A nanobody against Tim21

The target is the mitochondrial import inner membrane translocase subunit Tim21, from rosids: MFVAGYKIFNKALKRVQDDAQVRMRVGYPITGYGQESRNRAARQRIPNRIWHDEEGVEHVEVNFYIRGPHGAGKVFAEMFNDQADKQWKYTYLIVQIQAPSQAQLILESYLPSYNAAN

The starting nanobody, numbered sequentially along its chain: QVQLQESGGGLVQAGGSLRLSCAASGGTIERMILAWFRQAPGKAREFAAGISFPGDWTDYEDSVKGRFTISRDNAKNTMYLQMNSLKPEDTAVYYCAAEKLRGLEVRFREDDFDYWGKGTQVTVSS

Backbone model:
Amino acid sequence: MFVAGYKIFNKALKRVQDDAQVRMRVGYPITGYGQESRNRAARQRIPNRIWHDEEGVEHVEVNFYIRGPHGAGKVFAEMFNDQADKQWKYTYLIVQIQAPSQAQLILESYLPSYNAAN
Amino acid sequence: QVQLQESGGGLVQAGGSLRLSCAASGGTIERMILAWFRQAPGKAREFAAGISFPGDWTDYEDSVKGRFTISRDNAKNTMYLQMNSLKPEDTAVYYCAAEKLRGLEVRFREDDFDYWGKGTQVTVSS
Repeated sequence: MFVAGYKIFNKALKRVQDDAQVRMRVGYPITGYGQESRNRAARQRIPNRIWHDEEGVEHVEVNFYIRGPHGAGKVFAEMFNDQADKQWKYTYLIVQIQAPSQAQLILESYLPSYNAAN
Repeated sequence: QVQLQESGGGLVQAGGSLRLSCAASGGTIERMILAWFRQAPGKAREFAAGISFPGDWTDYEDSVKGRFTISRDNAKNTMYLQMNSLKPEDTAVYYCAAEKLRGLEVRFREDDFDYWGKGTQVTVSS
């Protein structure tokens, strides 16, 4: 995995591991891995895509699985490097809980949630 | 402002199939949560099928599971509902709906949807 993809994976995983709703559903500690496989090396490979938009802004997409003592899920993240401050910001961070029951959680989005506007 | 337009409704005999389309204009639906709701005569509008972003997560009302399939084609800015093995109780006006991606749990609740189509009639005869 290239350095940018691994960096974004680590950021997304930490945010997921620290999320109360995710912890409530899958438990803690939460482990992240890249693929469903019996092969440990294959599980550690994190699927990612790196691209630049029309303005030259770097984007990184990662997806990976999570597992905790009580459940499991899949994480989808995209971040971009904001040219104004050179900081990585989320386009989205979404957790699809697969066990013990299905749910989709939107942890981050580029446009802040309605709850902030209430 | 996203505008949604349903098509593909009509009259069909029980056991038949229809494919509904929901075309979007005025904005993209690519990163939106999408759903079909339906309203039978004299009843409240109810969730039928939903598809979220990313596009692999789907959910269905129990009475349509295995018979209906929701999908999206982001290149055509269009959502579909394939309806197979239709029954008279599937008779309803079918509405497509879209919701912006927000920091909330996705539950396909009617009140969370931002954009609605005008509906298309599906009538299933015995």

Every structure and outcome here reflects a computed view of the interface, not a laboratory measurement.

The first round makes F53->S in the binder's CDR2 loop. The phenylalanine rests against target Y92 and I94, and its backbone hydrogen bonds to target Q104. If tested, the variant is predicted to come out far behind the starting design. It cannot be placed reliably on the target, probably because a small polar serine leaves uncovered the hydrophobic patch that the ring buries. The starting sequence remains the working design.

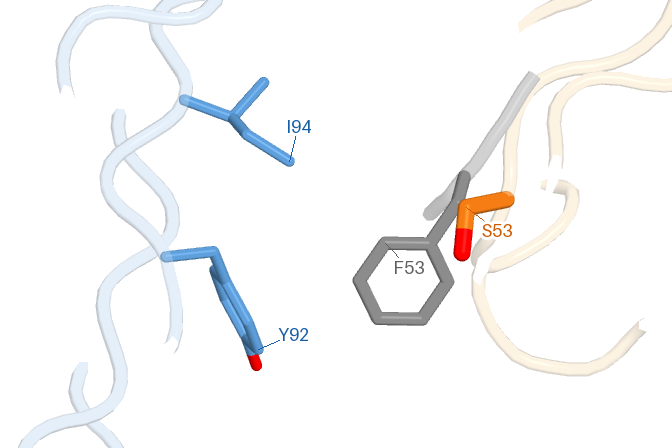
F53->S laid onto the earlier design's pose near target Y92 and I94, with the old side chain gray, the new one orange and target residues blue. These views use one predicted model apiece and draw its polar contacts as dashes; the discussion ignores those that don't recur across predictions.

Next door, S52->N replaces a serine that hydrogen bonds to target Q104. With this substitution the nanobody is expected to bind far more loosely, and serine stays. No dependable binding arrangement emerges. Asparagine can also form hydrogen bonds, so the likely difficulty is its longer reach and different geometry.

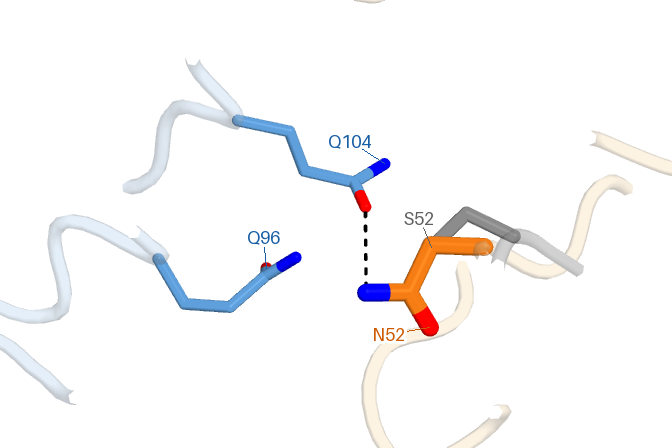
S52->N beside target Q96 and Q104.

W57->H changes a CDR2 tryptophan that lies across target Q96, Q102, A103 and Q104. The predicted effect on binding is a large loss, and the substitution is dropped. The variant's position on Tim21 is uncertain. Histidine's smaller, more polar ring may offer too little surface to this stretch of glutamines and alanine.

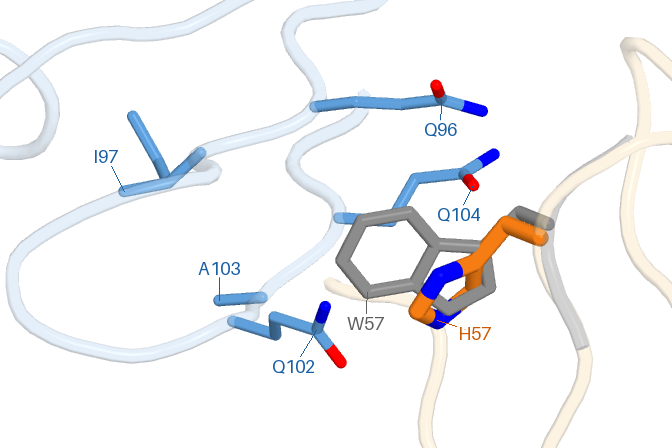
W57->H with target Q96, Q102, A103 and Q104.

P54->N replaces the CDR2 proline that touches target F76 and I94. In predicted binding, the working design has a large advantage. The variant finds no convincing placement. Proline supplies a nonpolar ring and restrains the backbone, and losing either property could account for the result.

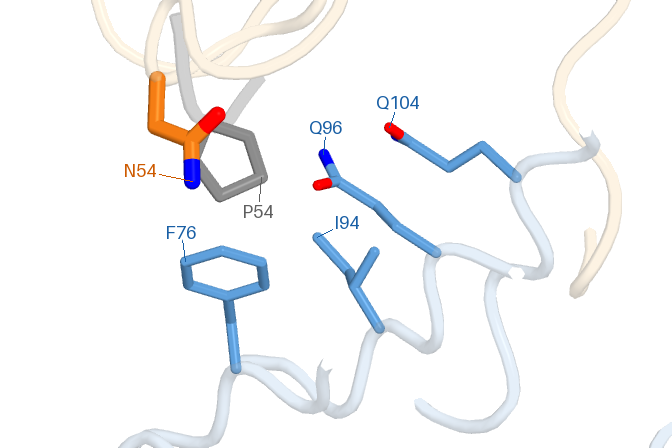
P54->N laid onto the earlier design's pose, with target F76, I94, Q96 and Q104.

In CDR3, E105->M exchanges a glutamate that forms a salt bridge with R25, on a target helix, and leans on target L105. The variant is predicted to fall behind the working design. Methionine keeps the L105 contact but loses the salt bridge, and binder W57 parts from target Q102. The charge therefore seems to contribute something that nonpolar contact does not replace.

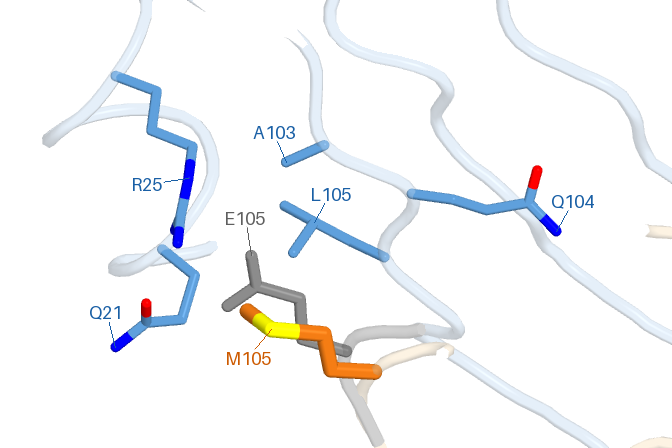
E105->M near target Q21, R25 and L105.

P54->R returns to the proline over target F76 and I94. With arginine there, modelled binding is far looser, so proline is retained. As with asparagine, the complex is too uncertain to read contacts from. The two results suggest that this site prefers a compact, rigid, nonpolar residue to a flexible polar one.

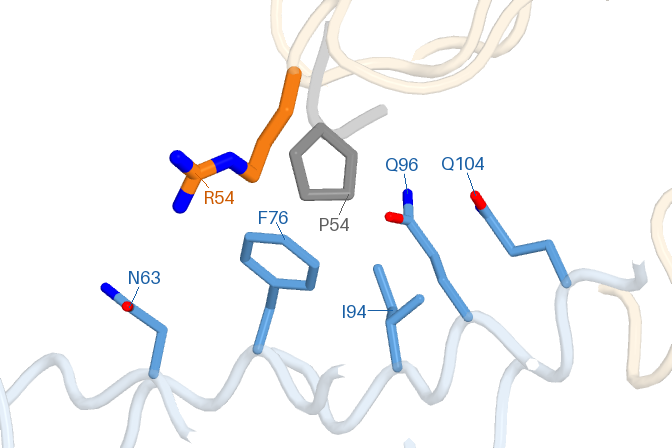
P54->R laid onto the earlier design's pose, near target N63, F76 and I94.

L101->I rearranges a CDR3 side chain that nestles against target I94 and I106. The prediction is a loss of binding, and leucine stays. The variant has no well-defined position, so its contacts cannot explain the loss. Since the two residues are isomers, shape is the likely cause: isoleucine branches right beside the backbone, which may disturb the loop.

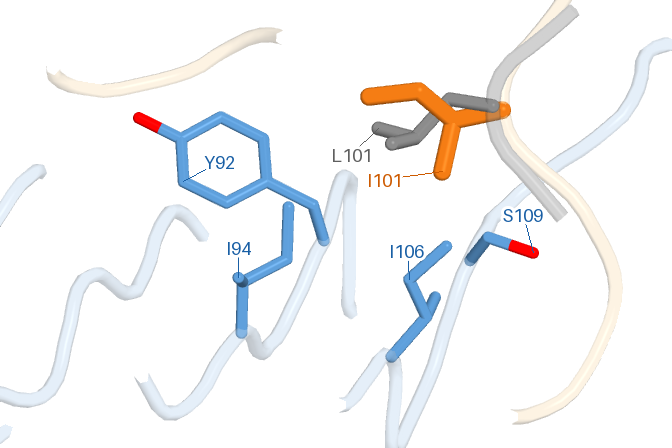
L101->I with target Y92, I94, I106 and S109.

L104->G removes a CDR3 side chain at a position that meets target I106 through a hydrogen bond between the two backbones. Here the predicted binding advantage goes to the variant, which becomes the working design. Glycine keeps the hydrogen bond, and R31 in the binder's CDR1 gains contact with target Y92. The position apparently works through its main chain, and glycine's freedom may let the loop settle more comfortably along the target strand.

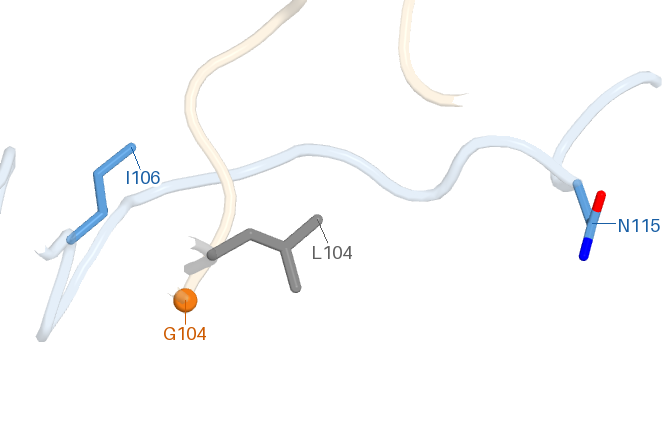
L104->G near target I106 and N115.

W57->Y revisits the CDR2 tryptophan, which in the working design covers target Q96, A103 and Q104. If tested, this variant is expected to come out ahead, and it is carried forward along with G104. Tyrosine keeps the contacts with target A103 and Q104 and touches Q102 in place of Q96. Set beside the histidine result, this suggests that the site needs a substantial aromatic face, and that tyrosine's shape fits it better than the broader indole.

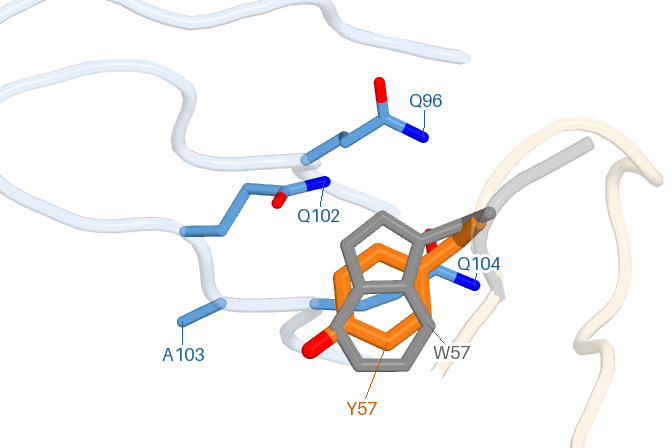
W57->Y with target Q96, Q102, A103 and Q104.

K100->R alters a CDR3 lysine that has no lasting contact with Tim21. The nanobody is predicted to bind about as before, and the working design keeps lysine. Arginine does not engage the target consistently either, so trading one long cation for another probably changes little at the interface.

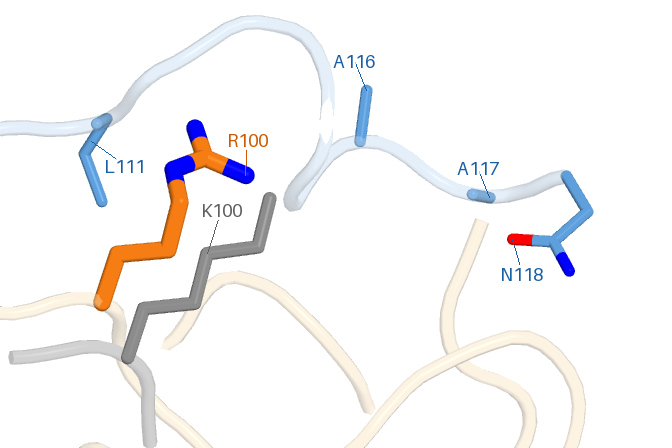
K100->R with target L111, A116, A117 and N118.

S52->T adds a methyl group to the CDR2 serine that hydrogen bonds to target Q104. The computed verdict on binding is essentially no change, and serine is kept. Threonine preserves the bond and also presses against Q104, while binder P54 loses touch with target I94, so gain and loss may cancel. Compared with asparagine's amide, a hydroxyl close to the backbone appears to suit this position.

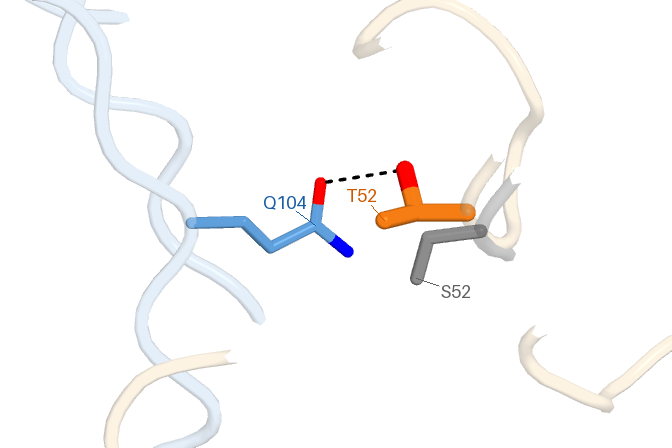
S52->T beside target Q104.

L101->S replaces the CDR3 leucine, which now contacts target I106 and makes a backbone hydrogen bond to target S109. Predicted binding favors the working design. Serine only grazes target I106, S109 and L111, and is presumably too short and polar to stand in for leucine on this surface.

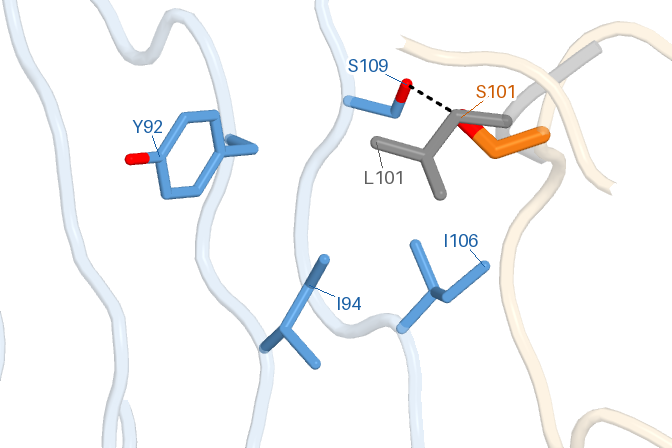
L101->S with target Y92, I94, I106 and S109.

L101->V changes the same leucine, with its target I106 contact and S109 hydrogen bond. This variant is predicted to finish far behind the working design. Valine still reaches I106, but the hydrogen bond is gone. The contacts do not explain why it fares worse than serine. Valine and isoleucine both branch at the beta carbon, however, which hints that the loop tolerates that shape poorly.

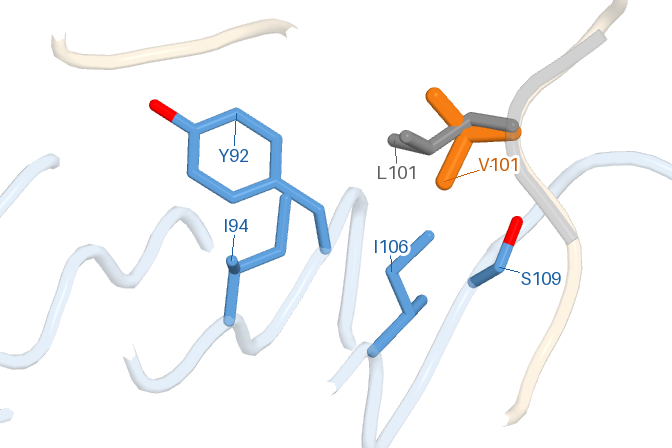
L101->V with target Y92, I94, I106 and S109.

D56->E lengthens a CDR2 aspartate that has no regular partner on the target. Modelled binding stays about the same, and the substitution is not adopted. Glutamate reaches target F76, while binder P54 loses its contact with target I94. As with S52->T, a new contact seems to be offset by the loss of a neighboring one.

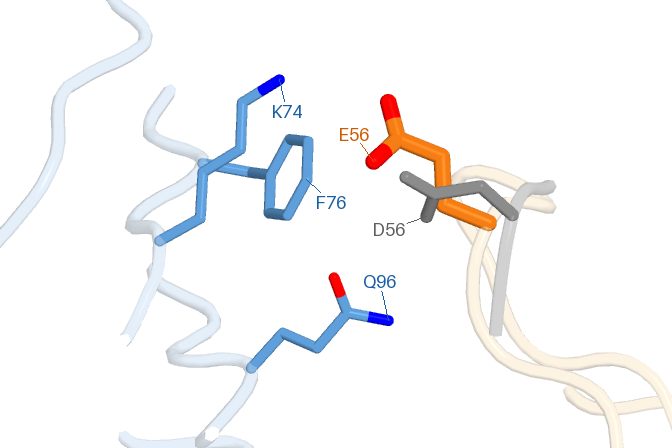
D56->E near target K74, F76 and Q96.

G103->V puts a side chain on a CDR3 glycine that only brushes target I106 and S109. The prediction is a gain in binding, and V103 joins Y57 and G104 in the working design. Valine lies against target L107 and E108, and binder K100 now meets target L111. The added nonpolar surface probably extends the interface along a part of the strand that glycine leaves unused.

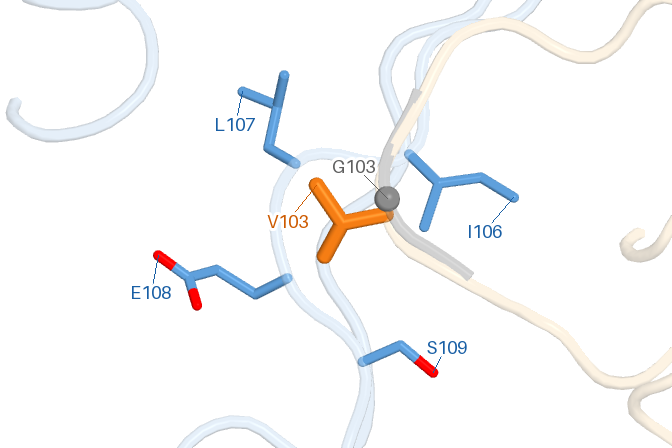
G103->V along target I106, L107, E108 and S109.

V106->F enlarges a CDR3 valine that touches target Q104 and I106 and shares a main-chain hydrogen bond with Q104. The working design holds a large advantage in predicted binding, so valine stays. Phenylalanine retains both interactions with Q104 but loses I106, and binder Y57 comes away from target A103. The ring is likely too bulky for this spot, with effects that spread into CDR2.

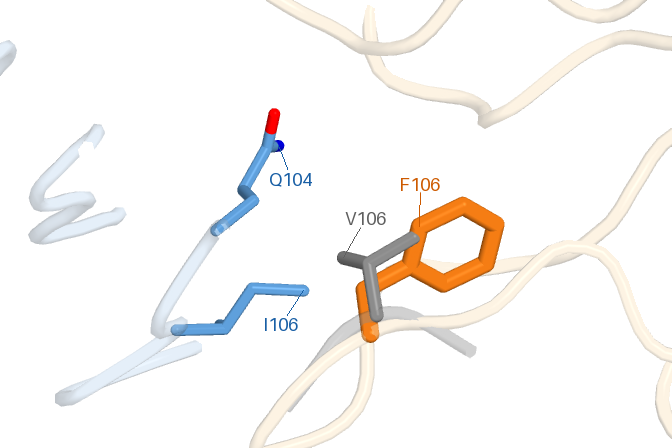
V106->F beside target Q104 and I106.

The best design overall carries W57->Y + G103->V + L104->G and is predicted, with a confidently modelled interface, to bind far better than the starting nanobody: QVQLQESGGGLVQAGGSLRLSCAASGGTIERMILAWFRQAPGKAREFAAGISFPGDYTDYEDSVKGRFTISRDNAKNTMYLQMNSLKPEDTAVYYCAAEKLRVGEVRFREDDFDYWGKGTQVTVSS

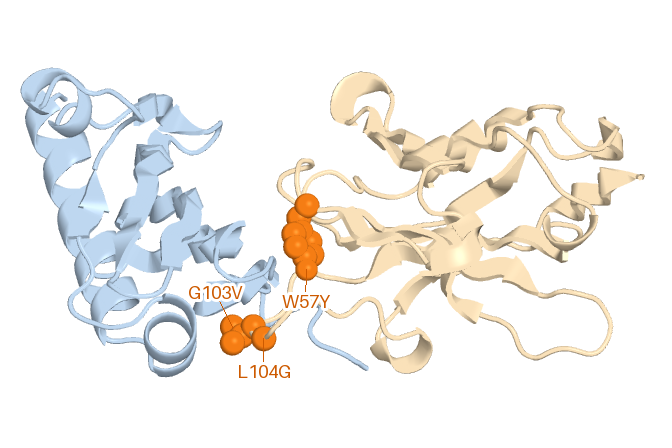
The whole final complex, with Tim21 pale blue, the nanobody pale orange and the side chains that differ from the start as orange spheres.

Against Tim21, the predictions favor a binder that pairs its CDR3 backbone with the target strand around Q104 and I106 and covers the nearby side chains closely. Binder G104 and V106 supply the main-chain hydrogen bonds, with no side chain needed at 104 and a compact one preferred at 106. A small hydrophobic residue at binder 103 reaches target L107 and E108, leucine at 101 covers target I94 and I106, and an acidic residue at 105 pairs with target R25. In CDR2, the predictions favor a short hydroxyl side chain at 52 for target Q104, phenylalanine and proline at 53 and 54 for the patch formed by target F76, Y92 and I94, and tyrosine at 57 over target Q102 to Q104. Binder R31 ends up against target T91 and Y92, without its initial salt bridge to E78, though no round tests its contribution.

Conservative changes at binder 56 and 100 make little predicted difference. The changes to avoid, on this computed evidence, are polar replacements at 53, 54 or 101, an amide at 52, a small polar ring at 57, beta branching at 101, loss of the charge at 105 and aromatic bulk at 106.